Target, the LiaF-like C-terminal domain-containing cell wall-active antibiotics response protein of Actinomycetes: MNSSISTTRTAADAAAEPVRLHVDHNAVKRLGNWTSADRFEVRARRGSVVLDLRSAQLPAGELVVDLDLDRALVKLLLPDDAVVDQRDIAWSGSGKVKDSVGQHNARKNKDAEPAADVRRVRLTGRIHSGEVRVARGGVAMLAAMFSREYVEDVKQARREGTWPTVDDPTRAPKNA

Starting minibinder: SNLKKIKELAKIALRFYKKRMPPYYEYVKKQIDKILKGSEEDKKKLEKALEEFKKIYEELYKND

Predicted starting complex, target first:
């Protein structure tokens, strides 16, 4: 008799392996609820990557984005109150992390710990003449929700009688 | 930016969300309203995103 022990893999099990993205002279977007990982390795050359990291289905705790960029752009879509730590990036050539809102938490109170449910993202690795842009709510969020990728997902899911895989955008910055 | 044009384009996106994605309708509406009260740069970006959405929606849902 075959045992009925069917171990359902959880999102936590999938999170043991990092997501690896490699982009060369092209563009990649990962929008909505596309992953359950908590570690990302992004290698990009003369291209662009958009990572949507707003889903409440992402593991609790810190997300780590390990960058290896050469003349490339990475855009991170984050909840409004997310905390971004860029201190571990090794820079060469020109470049920056563009995130004026994310830095106000650091200036506000150096003694305070972020709330336990606040999304934390640590950027590490190396960037040669590249840029990371952090987008929080607003136009960047709506542009993602208005994109061809998202609209096609909605159309396909509705045709199949299911809901789209894109996560609920209303989970921005309160708790999840 | 052209506020009337943006509002007309926004009606298309809002109708889509109300019909196809009801749980997100109020969020999208609130975010659009907030952007319309904000910077001209953001309004121009919203207008561009809405124009692209209109083309995509018309292309994908013409048969509906």
């Amino acid at each position: 008799m075959n045992s009925s022990i069917s171990t359902t893999r959880t999102a936590a099990d999938a999170a043991a392996e990092p997501v690896r993205l490699h982009v060369d002279h092209n563009a990649v977007k990962r929008l909505g609820n596309w992953t359950s990982a908590d570690r990302f390795e992004v290698r990009a050359r003369r291209g662009s990557v958009v990572l949507d990291l707003r889903s409440a289905q992402l593991p609790a705790g810190e997300l780590v984005v390990d960058l290896d960029l050469d003349r490339a752009l990475v855009k991170l879509l984050l909840p409004d109150d997310a905390v971004v730590d860029q201190r571990d990036i090794a820079w060469s050539g020109s470049g920056k992390v563009k995130d004026s809102v994310g830095q106000h938490n650091a200036r506000k109170n150096k003694d305070a710990e972020p709330a336990a449910d606040v999304r934390r993202v640590r950027l590490t690795g190396r960037i040669h003449s590249g840029e990371v842009r952090v987008a929080r709510g607003g136009v960047a969020m709506l542009a993602a929700m208005f994109s061809r990728e998202y609209v096609e997902d909605v159309k396909q899911a509705r045709r199949e009688g299911t809901w789209p895989t894109v996560d609920d955008p209303t989970r921005a910055p309160k708790n999840a | 930016s052209n506020l009337k044009k943006i509002k007309e384009l926004a009606k298309i996106a809002l109708r889509f969300y109300k019909k196809r994605m009801p749980p997100y309708y109020e969020y999208v509406k609130k975010q659009i309203d907030k952007i319309l009260k904000g910077s001209e740069e953001d309004k121009k970006k919203l207008e561009k995103a809405l124009e692209e959405f209109k083309k995509i929606y018309e292309e994908l849902y013409k048969n509906d």

The binder's three helices meet a largely helical site, centred on the target's hydrophobic L142, M145, F146, Y150, V151 and V154. All structures and binding outcomes here come from computer prediction, with nothing measured in a lab. Each mutant changes binder residues in the template, meaning the best design so far, and is compared with it.

## Mutant 1

Problem: R20→H/M21→Y and the template are predicted to bind about equally. True or false?

Solution: True, and the template stays. H20 gains a backbone hydrogen bond with target R158, and loop residue Y21 adds target W163 to methionine's contacts with V154 and P164. Extra contacts need not bring a benefit.

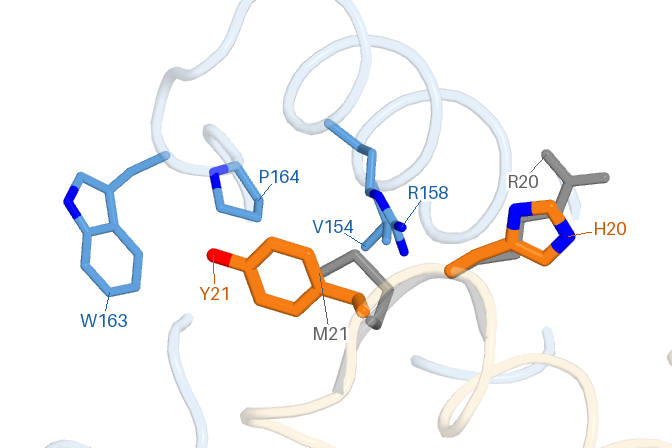
R20→H/M21→Y near target V154, R158, W163 and P164, with old side chains gray, new ones orange and target residues blue. These views use one predicted model apiece and draw its polar contacts as dashes; the text goes by what most predictions agree on, which may be fewer bonds.

## Mutant 2

Problem: Does Q31→E/K45→E gain or lose predicted affinity?

Solution: It gains, and becomes the template. In helix 3, E45 still touches target V139 and forms a salt bridge with target K75, which lysine would tend to repel. That may explain the gain, though E31, still against target L142, could contribute.

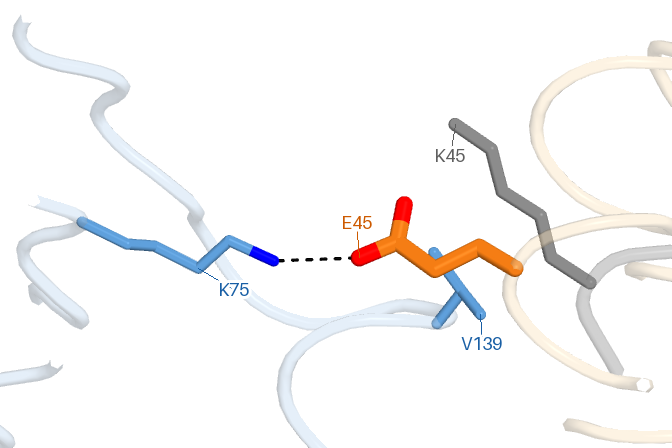
K45→E beside target K75 and V139.

## Mutant 3

Problem: Could you tell me whether Y24→H/L50→W improves predicted affinity?

Solution: No, predicted affinity drops sharply. In helix 2, Y24 lies against target M145, Y150 and D168; the smaller histidine instead hydrogen-bonds to Y150 and touches W163 and P164. W50 keeps leucine's contact with target F146, but the binder shifts and its V28 loses hydrophobic packing. Either change could be responsible.

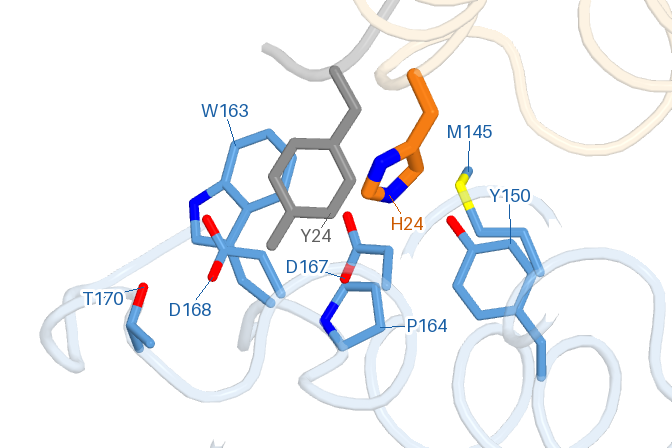
Y24→H among target M145, Y150, W163, P164 and D168.

## Mutant 4

Problem: Is M21→L/E31→M an upgrade over the template?

Solution: No, it is a predicted downgrade. L21 keeps target V154 but loses W163 and P164, perhaps because branched leucine lacks methionine's reach. M31 still meets target L142, although its lost charge may also matter.

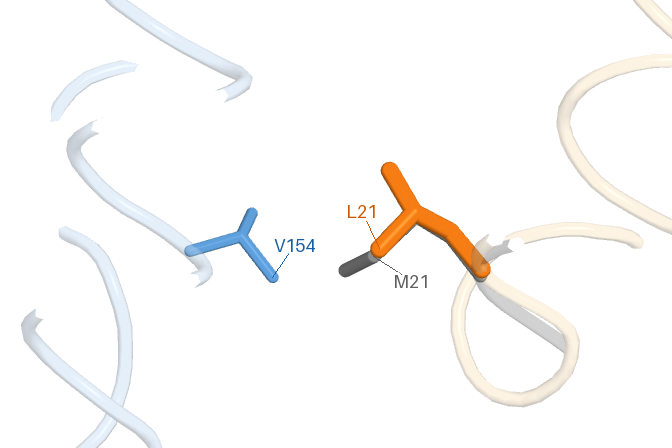
M21→L beside target V154.

## Mutant 5

Problem: What happens to binding with Y24→K/L50→W?

Solution: Predicted binding deteriorates greatly. The binder cannot be placed reliably, so its new contacts are unknown. Losing the ring against target M145 and Y150 is a plausible cause, but so is crowding of target F146 by W50, which both position 24 mutants share.

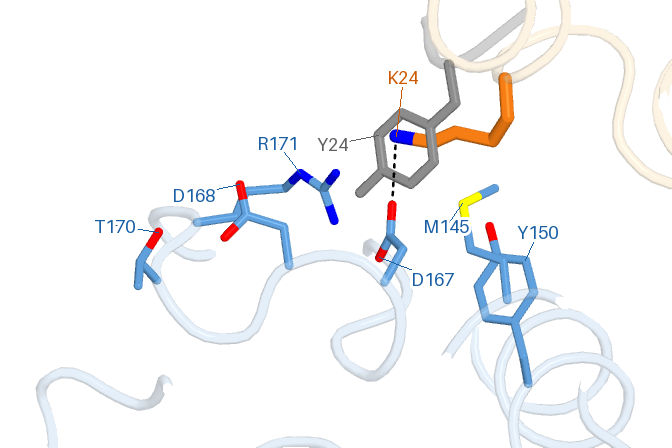
Y24→K with target M145, Y150, D167 and D168.

## Mutant 6

Problem: A13→V/V28→F and the template bind about equally. True or false?

Solution: False; the mutant is predicted to bind worse. Both larger side chains retain target F146, and F28 in helix 2 adds target M145. Binder Y17 and Y27 lose their packing against M145, suggesting that the new ring displaces its neighbours.

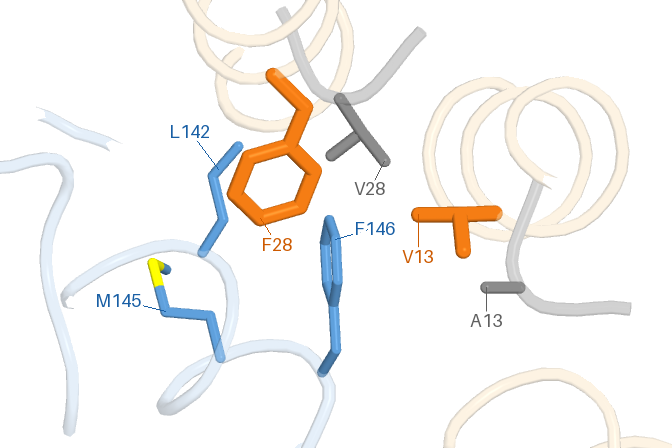
A13→V/V28→F near target L142, M145 and F146.

## Mutant 7

Problem: Does L46→K/I56→R gain or lose affinity?

Solution: It loses a great deal of predicted affinity, and no dependable arrangement emerges. In helix 3, L46 only grazes target V139, L142 and F146, while I56 rests on target S147, R148 and V151. Lysine may disturb hydrophobic packing, and arginine may repel R148.

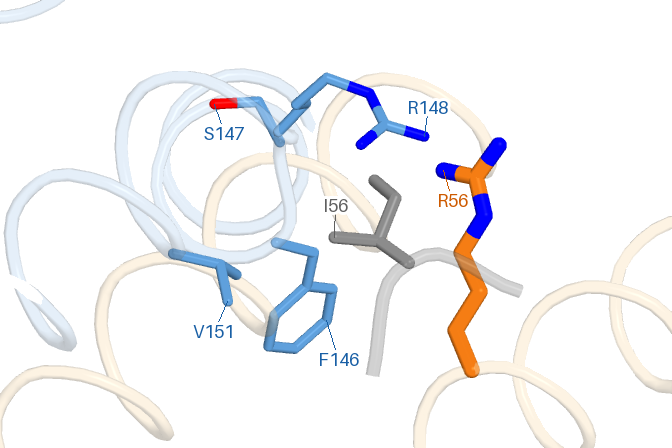
I56→R overlaid on the template's pose, near target S147, R148 and V151.

## Mutant 8

Problem: Would you say Y17→K/I56→L improves affinity?

Solution: No, modelled affinity falls steeply. In helix 1, Y17 touches target M145, F146 and Y150 and hydrogen-bonds to the M145 backbone; lysine keeps only F146. L56 keeps target S147 but loses R148 and V151. Thinner packing at both positions probably contributes.

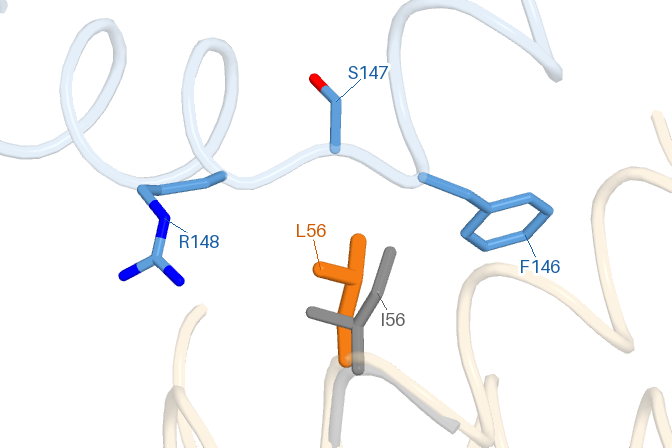
I56→L beside target F146, S147 and R148.

## Mutant 9

Problem: Is R20→H/L50→E an upgrade for binding?

Solution: No, it is a predicted sideways move, and the template stays. H20 hydrogen-bonds to target R158, which arginine only brushed. E50 touches target F146 as leucine did. The contacts do not explain why a charge is tolerated there; the changes might offset each other.

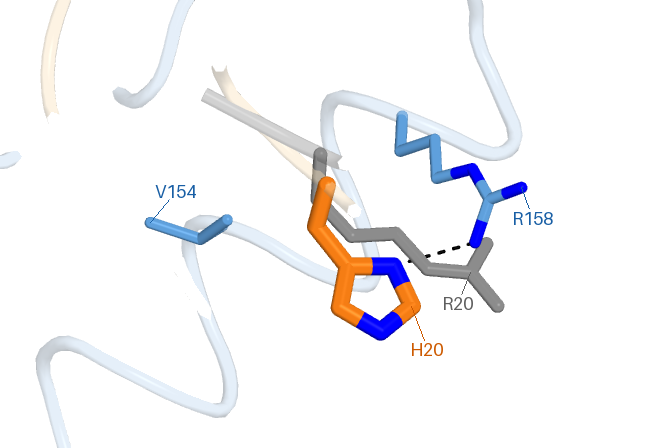
R20→H beside target V154 and R158.

## Mutant 10

Problem: What happens to binding when the binder carries Y17→G/L50→F?

Solution: Binding is expected to weaken severely, and the complex has no trustworthy model. Glycine removes the ring that met target M145, F146 and Y150, and may loosen helix 1. The bulkier F50 could also interfere near target F146.

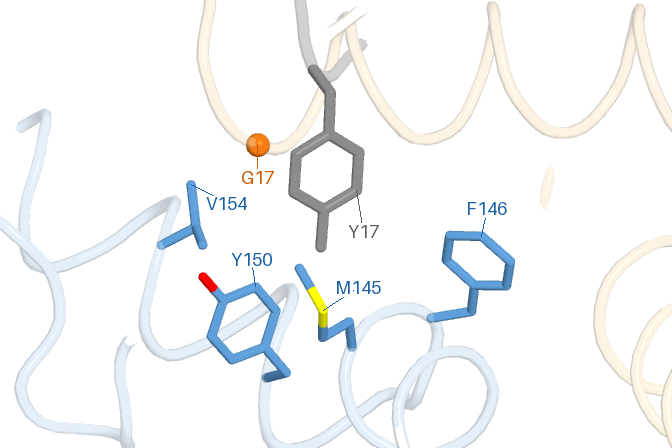
Y17→G overlaid on the template's pose, near target M145, F146 and Y150.

## Mutant 11

Problem: Y17→F/V28→F binds about as well as the template. True or false?

Solution: False; computed binding is worse. F17 keeps tyrosine's packing but loses the hydrogen bond to target M145. F28 trades target L142 and F146 for M145, which binder Y27 again loses. This hints that position 28 has little room for a ring.

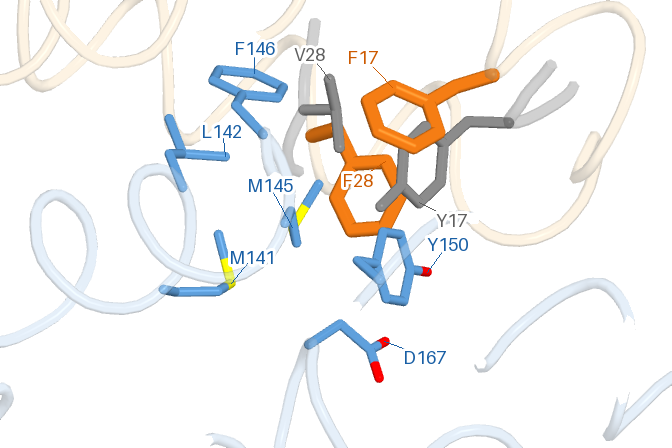
Y17→F/V28→F among target L142, M145, F146 and Y150.

## Mutant 12

Problem: Does F16→R/E45→A gain or lose affinity?

Solution: Neither; predicted affinity is about level, and the template stays. Position 16 in helix 1 loses target V154, and position 45 loses its salt bridge to target K75. New packing by binder M21, P22 and V28 may compensate, but the bridge appears dispensable here.

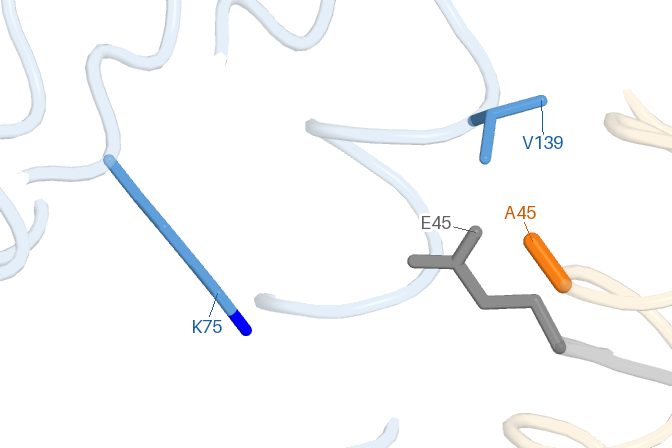
E45→A beside target K75 and V139.

## Mutant 13

Problem: Could you tell me whether Y17→F/A49→I improves affinity?

Solution: Yes, predicted affinity rises greatly, and this becomes the template. F17 retains target M145, F146 and Y150 without tyrosine's hydrogen bond. In helix 3, I49 meets target A143 and F146 as alanine did, probably filling the space better. Since Y17→F also appears in a losing mutant, its partner seems to matter, though neither change is tested alone.

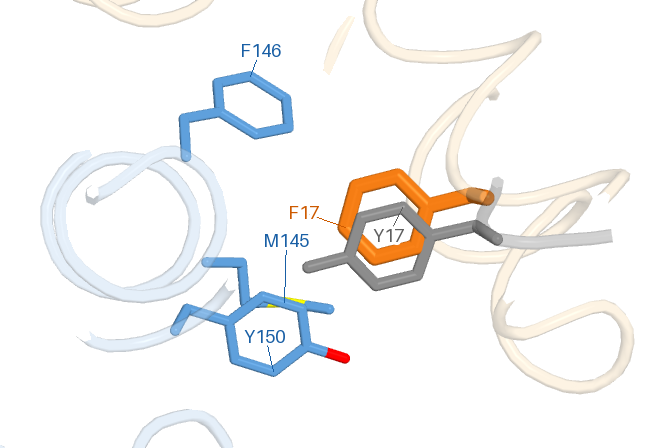
Y17→F against target M145, F146 and Y150.

## Mutant 14

Problem: Is F16→A/Y27→F an upgrade over the template?

Solution: No, it is a computed downgrade. A16 gives up target V151 and V154, while F27 keeps target M141 and adds M145. Lost packing may be the cost, but the earlier mutant with R16 holds level, so the missing hydroxyl at position 27 may also count.

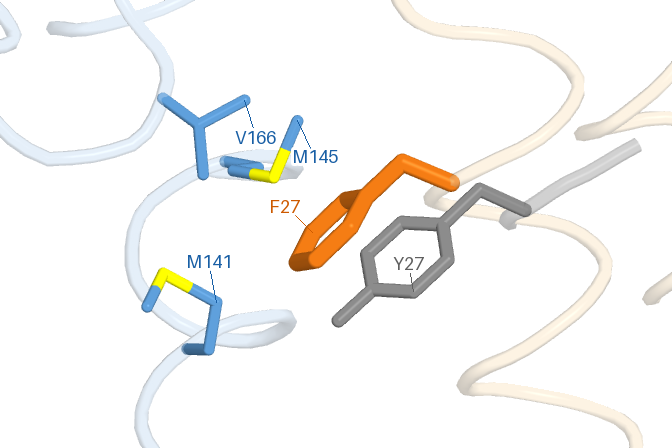
Y27→F near target M141, M145 and V166.

## Mutant 15

Problem: What happens to binding with F17→W/E31→K?

Solution: Predicted binding deteriorates. W17 keeps target M145 and F146 but loses Y150, suggesting that the larger ring fits less well. K31 touches target M141 and L142 as glutamate did, so the contacts reveal no effect of the reversed charge.

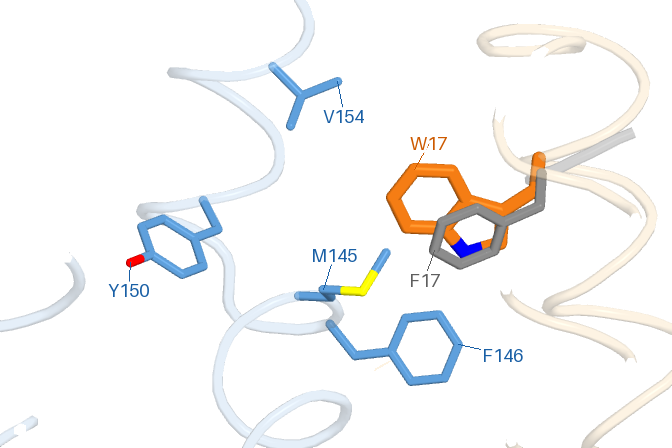
F17→W near target M145, F146 and Y150.

## Mutant 16

Problem: K44→E/F53→H and the template bind about equally. True or false?

Solution: False; the mutant is predicted to bind better, and both changes are kept. In helix 3, K44 has no lasting target contact, whereas E44 forms a salt bridge with target K98. H53 keeps target F146 but loses V151. The new charge pair is a plausible source of the gain, though it is not isolated.

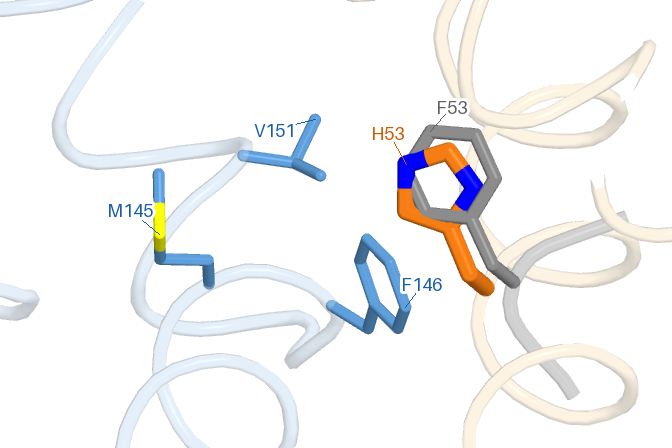
F53→H near target M145, F146 and V151.

## What the target wants

The best design carries Y17→F/Q31→E/K44→E/K45→E/A49→I/F53→H. Its interface is confidently modelled, and it is predicted to bind far better than the start.

Final sequence: SNLKKIKELAKIALRFFKKRMPPYYEYVKKEIDKILKGSEEDKEELEKILEEHKKIYEELYKND

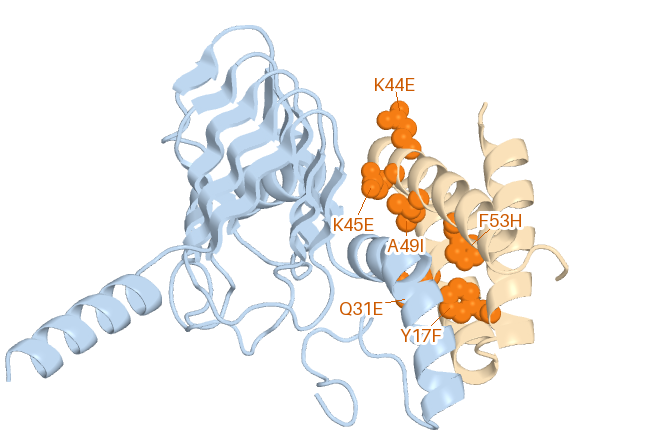
The final complex, with the target pale blue, the binder pale orange and side chains that differ from the start as orange spheres.

Because the changes come in pairs, preferences at single positions are inferences. The predictions favor close hydrophobic packing around target L142, M145, F146 and Y150. On the binder, that means phenylalanine or tyrosine at 17, tyrosine at 24, a compact valine at 28 and isoleucine at 49. Binder M21 and I56 extend the packing toward target W163 and V151, respectively.

At the rim they favor glutamate at binder 44 and 45, facing target K98 and K75, although the latter bridge can be spared. They also favor keeping E31, for reasons the contacts leave unclear.

The predictions argue against removing the binder's rings at 17 or 24, placing tryptophan at 17 or 50, enlarging 28 to phenylalanine, or adding positive charge at 46 and 56.